Interviewer: The target is the ferredoxin component of the naphthalene 1,2-dioxygenase system: MQRLGHLPAISEGRWMFVASSDEVQEGIPFAIEIEGYSMVLCRVAGDEYYATDNLCTHGNALLSEGWLEGCVIECPLHAGQFDVRTGKALCAPVEQDLRIYPVEVRKNEVFVLLPPE

The starting binder is: QTLVEVLESMGFEVKAREPQPVKRGGKLYDIIQIRAVRKDPGIALSVQARSSEEMVEKAKERFKELAEENPELSEEEKEELIEEFAKKAEYVNQ

Folding the sequences together gives this model.
Amino acid sequence: MQRLGHLPAISEGRWMFVASSDEVQEGIPFAIEIEGYSMVLCRVAGDEYYATDNLCTHGNALLSEGWLEGCVIECPLHAGQFDVRTGKALCAPVEQDLRIYPVEVRKNEVFVLLPPE
Amino acid sequence: QTLVEVLESMGFEVKAREPQPVKRGGKLYDIIQIRAVRKDPGIALSVQARSSEEMVEKAKERFKELAEENPELSEEEKEELIEEFAKKAEYVNQ
Repeated sequence: MQRLGHLPAISEGRWMFVASSDEVQEGIPFAIEIEGYSMVLCRVAGDEYYATDNLCTHGNALLSEGWLEGCVIECPLHAGQFDVRTGKALCAPVEQDLRIYPVEVRKNEVFVLLPPE
Repeated sequence: QTLVEVLESMGFEVKAREPQPVKRGGKLYDIIQIRAVRKDPGIALSVQARSSEEMVEKAKERFKELAEENPELSEEEKEELIEEFAKKAEYVNQ
């Protein structure tokens, strides 16, 4: 459903609806699979939403099945940690940052910005 | 015996959260989350599930994945870890 008011433009991407806000709880990672992208949506501090790649950069594990505490998401297999706000790898064994995706919330609908086709 | 007690008996330090209600795909259910970490050998795993039975099954699969991808474990250590969890998990009753 795309009944949108004005969303901030990022000129080369597409805003995609991924969830209602009541489906995304603080501390519980939310998996997104859309148009070949696998992302994880994290709600922190009540109203801040961040989206990153779902695949851990160290191994074959999904961050949506990991442990989110504050702004830190931990890979479920190797305890690699990332800051969900920036995608930054925080500790071994992970060394490579996650790609991040802009997130906007309008009227309790959560949108992520996918790169251009 | 609880899944937490089983993991602790294997040397893991465990955190578990109280079940939290979530809405997914228009359906309400509770999510149970467990995080377990151990140092020798260095192992971490997390599981989230909708029931104790699902949690145990997911933990078994996680142990298999962990063993396959951990270069610090010998083949014997991998088999021992998987087997120990499977045996102890038979007595989980939560």

Designer: All structures and outcomes here are computed estimates awaiting experimental confirmation.

Interviewer: The first trial makes two binder edits, Arg35 to Ile and Leu66 to Trp. Arg35 lies against target Trp67 and forms a salt bridge with Glu74; Leu66 touches target Leu77.

Designer: Computed binding goes down sharply, and no reliable complex emerges. Losing the charge pair or adding a bulky ring could be responsible.

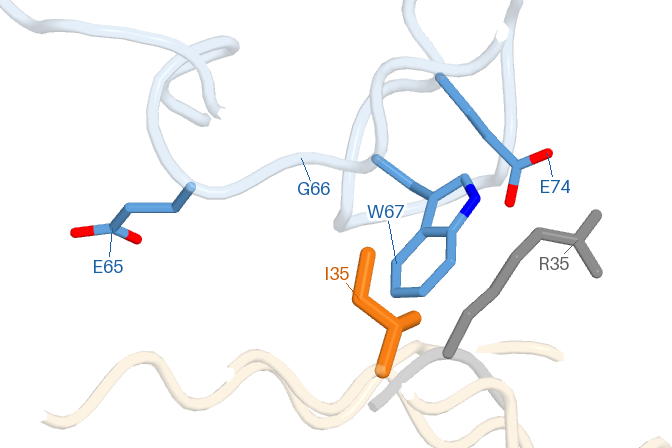
Arg35 to Ile near target Trp67 and Glu74, with the old side chain gray, the new one orange and target residues blue. Throughout, dashed lines are the polar contacts of just the one model drawn; only those that persist from model to model count as bonds in the text.

Interviewer: What about Arg17 to Trp, Val22 to Phe, Ala44 to Phe and Glu69 to Thr? Arg17 hydrogen-bonds to the target backbone at Gly27 and Leu68. The others touch target Gln25, Ala79, and Asn60 with Leu77, respectively.

Designer: This is expected to be a much weaker binder, with no dependable placement. Three new aromatic rings may crowd the interface.

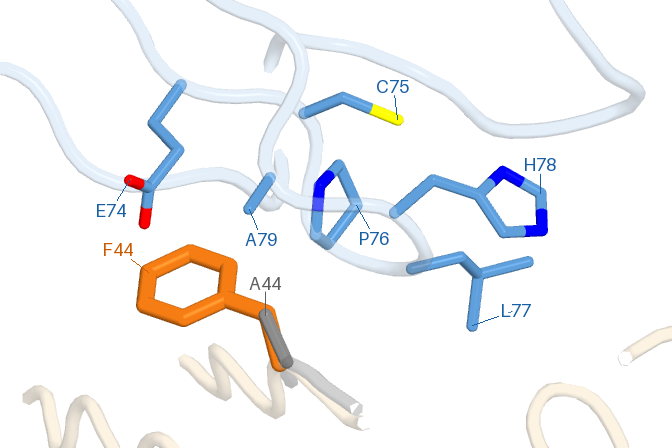
Ala44 to Phe, laid onto the incumbent's pose, near target His78 and Ala79.

Interviewer: Suppose Arg17 to Lys comes with Pro21 to Ile, where the proline grazes target Gln25?

Designer: The prediction is about level, so the incumbent stays. Lysine keeps both backbone hydrogen bonds and rests on target Trp67, suggesting that another long, positive donor can serve. Ile21 remains peripheral.

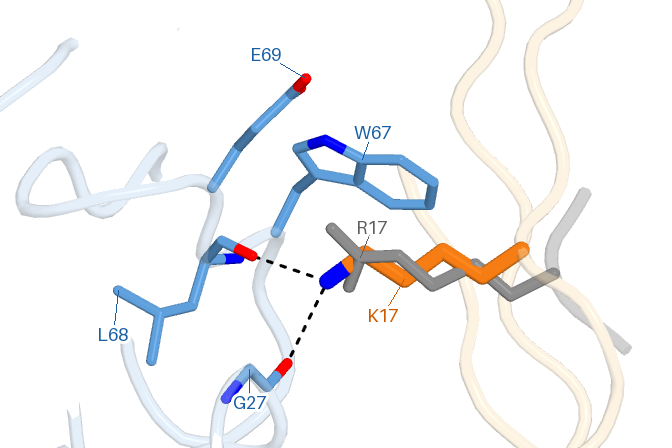
Arg17 to Lys beside target Gly27, Trp67 and Leu68.

Interviewer: Next come Arg24 to Tyr, Ile34 to Val and Glu65 to Leu. Arg24 bonds to the backbone of target Glu23 and lies on Phe30. Ile34 brushes target Trp67, and the binder's Glu65 touches target Leu77.

Designer: Computed binding hardly moves. Tyr24 keeps only the Phe30 contact, and Leu65 has no lasting partner. Gains elsewhere may compensate, including a salt bridge from binder Lys58 to the target's own Glu65.

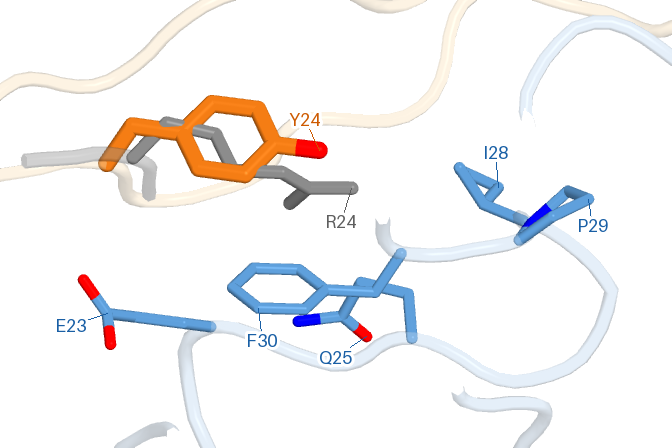
Arg24 to Tyr near target Glu23 and Phe30.

Interviewer: And Arg24 to Leu, Gly25 to Ser and Arg35 to Met? The loop glycine just reaches target Glu23.

Designer: That comes out far behind in the prediction, without a trustworthy pose. Both arginines give way to side chains that cannot replace their polar bonds, a plausible cause.

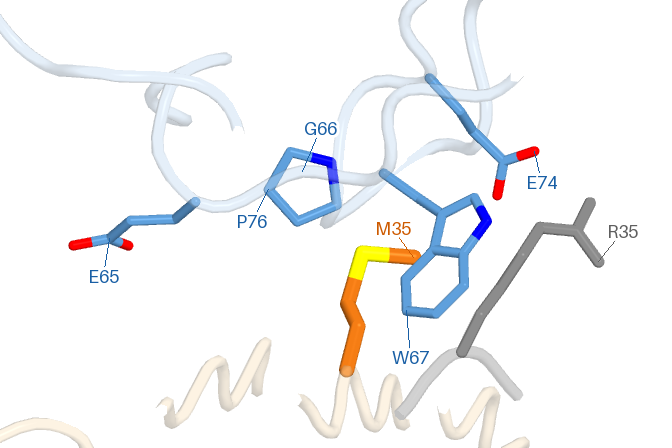
Arg35 to Met near target Trp67 and Glu74.

Interviewer: Consider Arg17 to Gln, Gln20 to Glu, Gln48 to Leu and Arg62 to His. Gln20 touches target Ile28, Gln48 bonds to the backbone of target Ser64, and Arg62 pairs with target Glu65.

Designer: The set is computed to be strongly unfavorable, and its placement is uncertain. Leucine cannot make Gln48's hydrogen bond, and glutamine may fall short at 17, but neither edit is isolated.

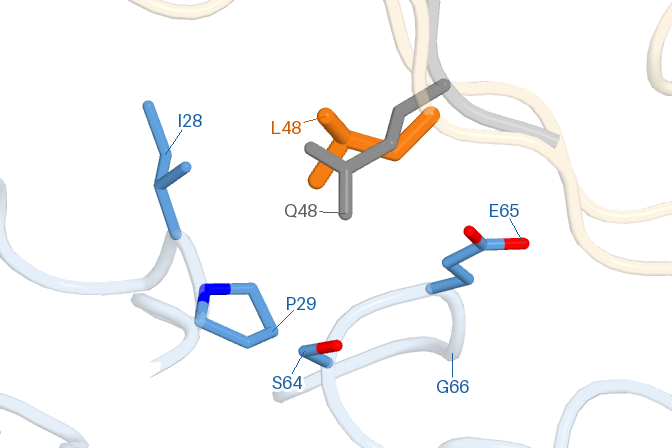
Gln48 to Leu near target Ser64 and Glu65.

Interviewer: How do Lys15 to His, Gln33 to Glu and Ser46 to Leu fare? Lys15 and Gln33 contact target Trp67, and Lys15 also pairs with target Glu69. Ser46 sits against target Gly66 and Pro76, bonding to the latter backbone to backbone.

Designer: They are far inferior by the score, with no convincing complex. Leucine may be too large where the backbones meet.

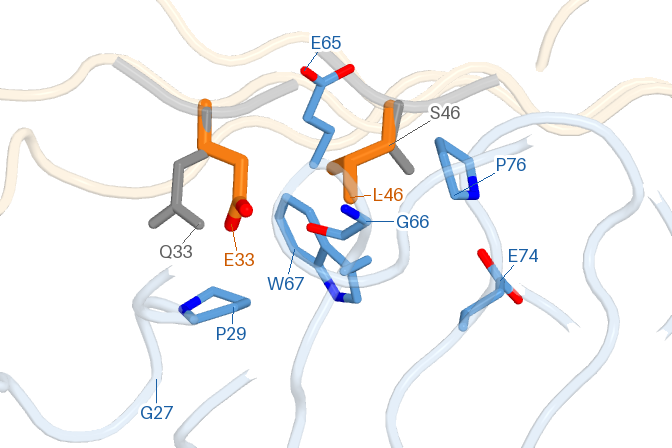
Ser46 to Leu and Gln33 to Glu, laid onto the incumbent's pose, near target Gly66, Trp67 and Pro76.

Interviewer: Take Arg35 to Lys, Arg62 to His and Glu65 to Gln, at positions facing target Glu74, Glu65 and Leu77, respectively.

Designer: The prediction is essentially unchanged. Lys35 preserves the salt bridge, which supports a need for positive charge there. His62 leans on target Glu65 and Leu77, Gln65 bonds to the backbone of target Asn60, and Lys58 takes over the pairing with target Glu65.

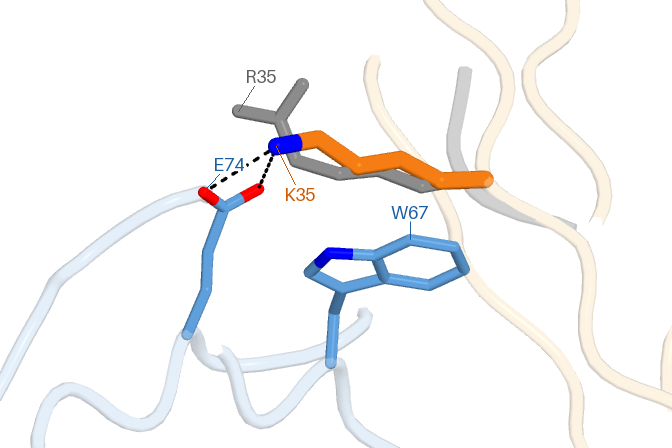
Arg35 to Lys beside target Trp67 and Glu74.

Interviewer: What of Lys23 to Tyr with Arg24 to Phe? Lys23 forms a salt bridge with target Asp22, next to Arg24's bond to Glu23.

Designer: Computed binding goes down. Tyr23 merely rests against Asp22, and Phe24 finds no stable contact. This acidic patch probably prefers positive partners, though tyrosine at 24 is tolerated earlier.

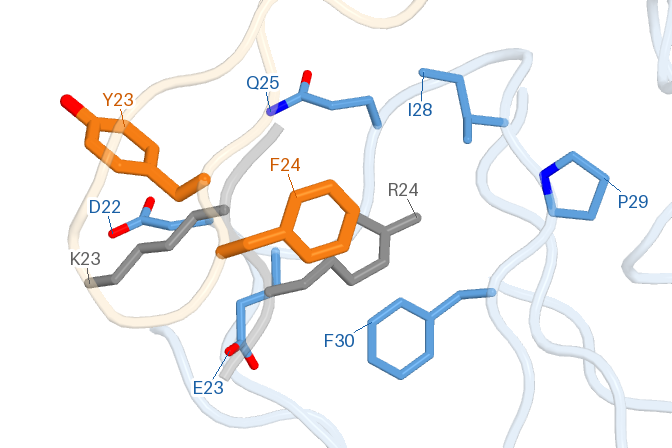
Lys23 to Tyr and Arg24 to Phe near target Asp22, Glu23 and Phe30.

Interviewer: Now Arg17 to Ala, Pro21 to Lys, Arg24 to Pro and Gln48 to Ala, where both arginines and the glutamine bond to target backbone.

Designer: A much weaker binder is expected, and the prediction settles on no pose. Three donor side chains disappear, and proline may also distort the strand.

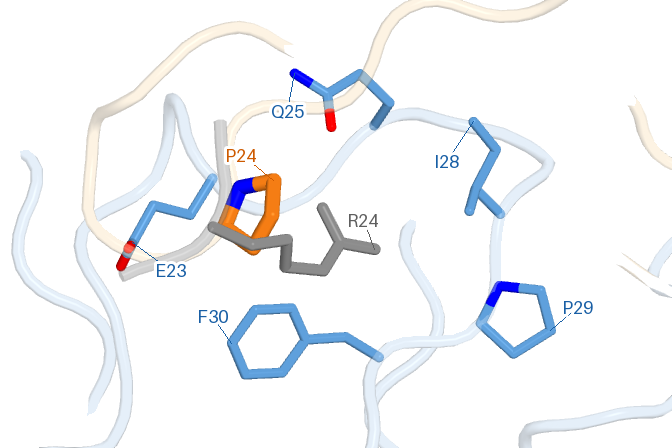
Arg24 to Pro, laid onto the incumbent's pose, near target Glu23 and Phe30.

Interviewer: What if two charges reverse, Arg24 to Glu and Glu69 to Lys? They adjoin target Glu23 and Leu77, respectively.

Designer: The pair comes out behind in the prediction. Lys69 still touches target Asn60 and Leu77, while Glu24 only skims Glu23, so the loss more likely lies at 24.

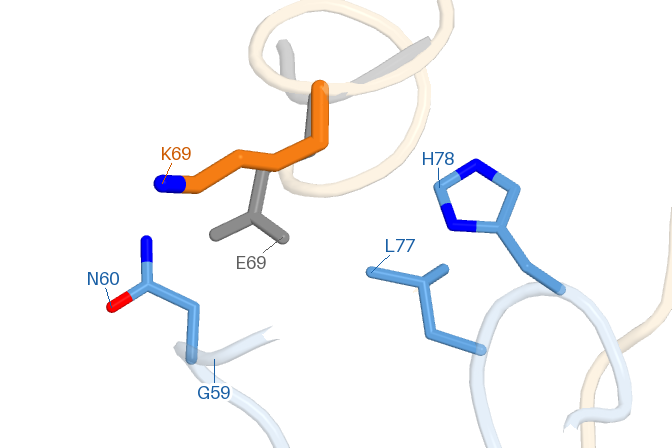
Glu69 to Lys near target Asn60, Leu77 and His78.

Interviewer: Then there are Lys23 to Gly, Val47 to Glu and Leu66 to Met. Lys23 pairs with target Asp22, Val47 has no regular partner, and Leu66 meets target Leu77.

Designer: This is computed to be very unfavorable. The salt bridge vanishes, Glu47 brings negative charge near target Glu65, and Met66 only grazes target Leu77 and His78. Each could contribute.

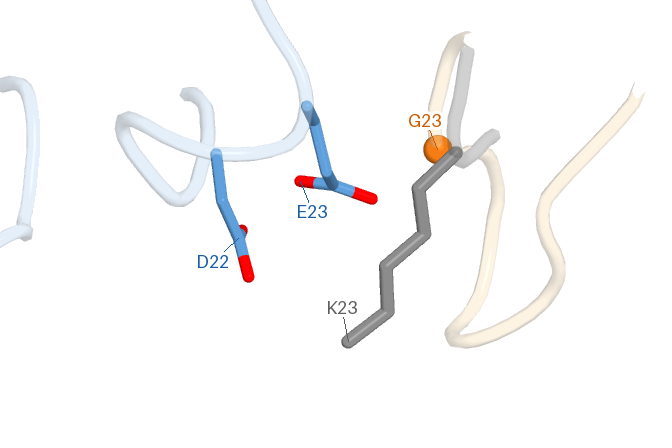
Lys23 to Gly near target Asp22 and Glu23.

Interviewer: How about Lys15 to Glu, Arg62 to His and Glu65 to Tyr? The first two form salt bridges with target Glu69 and Glu65; the third touches target Leu77.

Designer: The variant is superior by the score and becomes the incumbent. His62 and Tyr65 both lie against Leu77, Lys58 pairs with target Glu65, and binder Glu69 hydrogen-bonds to target His78. That may outweigh placing Glu15 near the like-charged target Glu69, though the contacts don't fully explain the gain.

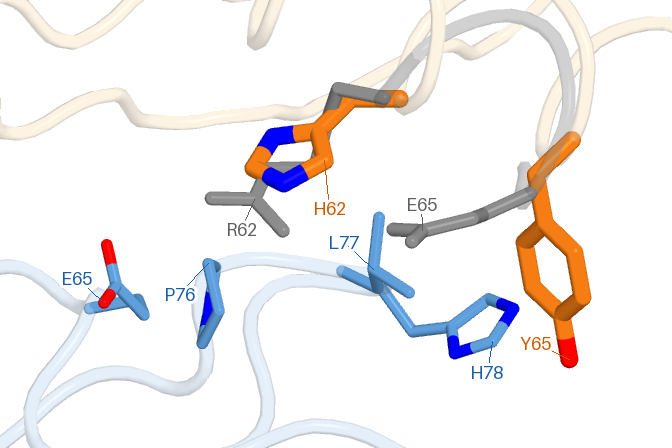
Arg62 to His and Glu65 to Tyr near target Glu65 and Leu77.

Interviewer: On that design, what do Leu28 to Thr and Leu66 to Val do? Leu28 has no consistent target contact, while Leu66 now touches target Leu77 and His78.

Designer: Computed binding goes up, and both edits carry forward. The contacts stay the same, leaving the cause unclear. A compact side chain may suit 66, given the poor predictions for variants carrying tryptophan or methionine.

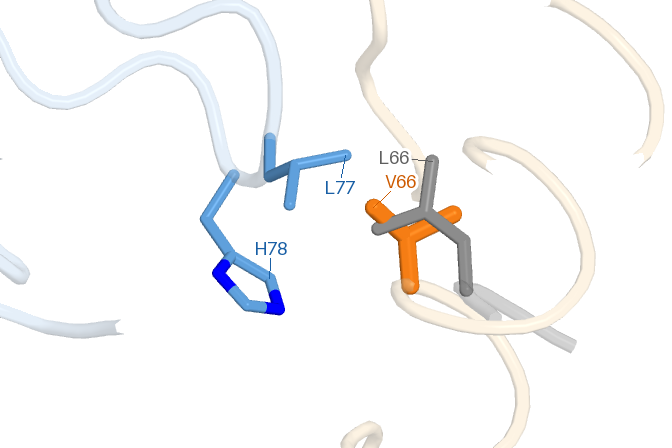
Leu66 to Val beside target Leu77 and His78.

Interviewer: Consider Lys23 to Leu, Arg35 to Thr, Gln48 to Asn and Tyr65 to Leu. These residues engage target Asp22, Glu74, Ser64 and Leu77, respectively.

Designer: The result falls far behind in the prediction, with no credible pose. Both positive charges are gone, and asparagine may be too short to reach Ser64.

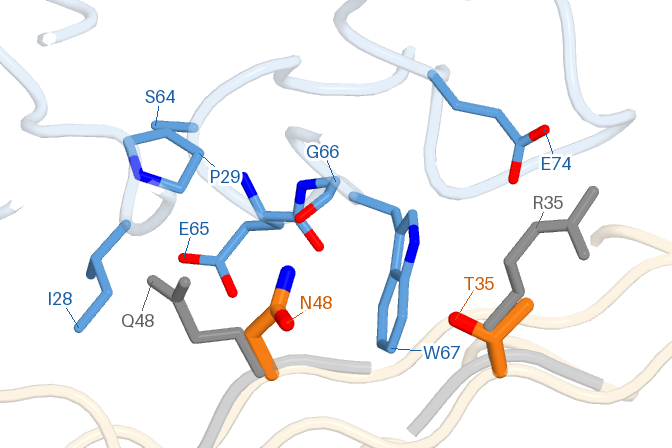
Gln48 to Asn and Arg35 to Thr, laid onto the incumbent's pose, near target Ser64, Trp67 and Glu74.

Interviewer: And Lys39 to Glu, Leu45 to Met, Tyr65 to Glu and Glu69 to Asp? Lys39 lacks a steady partner, Leu45 brushes target Pro76, Tyr65 touches target Leu77, and Glu69 rests on target His78.

Designer: This is expected to be a stronger binder, so it replaces the incumbent. Asp69 hydrogen-bonds to His78, the restored Glu65 still touches Leu77, and Ser46 gains contact with target Trp67. The shorter acid may meet the histidine better, though four edits share the result.

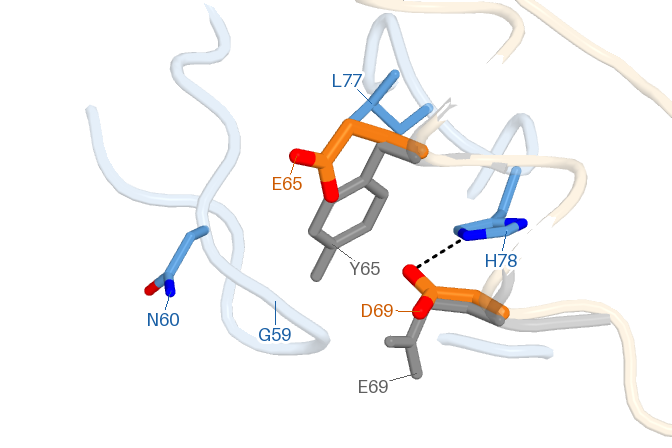
Tyr65 to Glu and Glu69 to Asp near target Leu77 and His78.

Interviewer: Which design is best overall?

Designer: That one, which comes out far ahead of the start in the prediction, with a confidently modelled interface: QTLVEVLESMGFEVEAREPQPVKRGGKTYDIIQIRAVREDPGIAMSVQARSSEEMVEKAKEHFKEVAEDNPELSEEEKEELIEEFAKKAEYVNQ

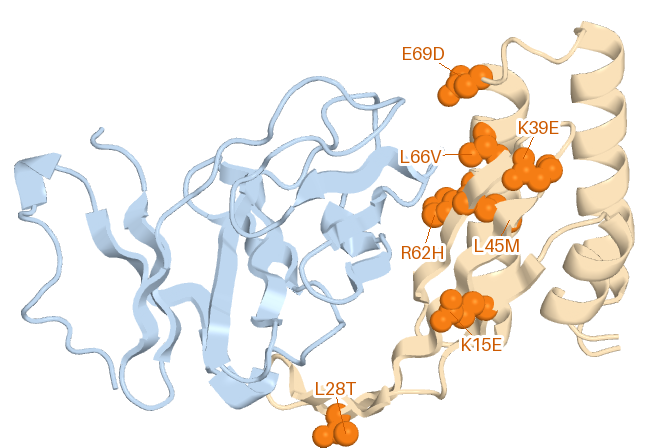
The final complex, with the target pale blue, the binder pale orange and side chains differing from the start as orange spheres.

Interviewer: What does this target want from a binder?

Designer: The predictions favor long, positive side chains at binder positions 17 and 35. Both lie on target Trp67, with 17 bonding to backbone and 35 pairing with Glu74. They also favor keeping Gln48 for the backbone of target Ser64, and small residues at 44 and 46, where the backbones meet.

On the helix, the favored design pairs Lys58 with target Glu65 and sets His62, compact Val66 and Asp69 against target Leu77 and His78. Position 65 accepts several side chains.

The predictions argue against uncharged replacements at 17 and 35, bulk at 44, 46 or 66, and losing Lys23 or putting an acid at 24 beside target Asp22 and Glu23. Because the edits come in groups, each of these preferences remains an inference.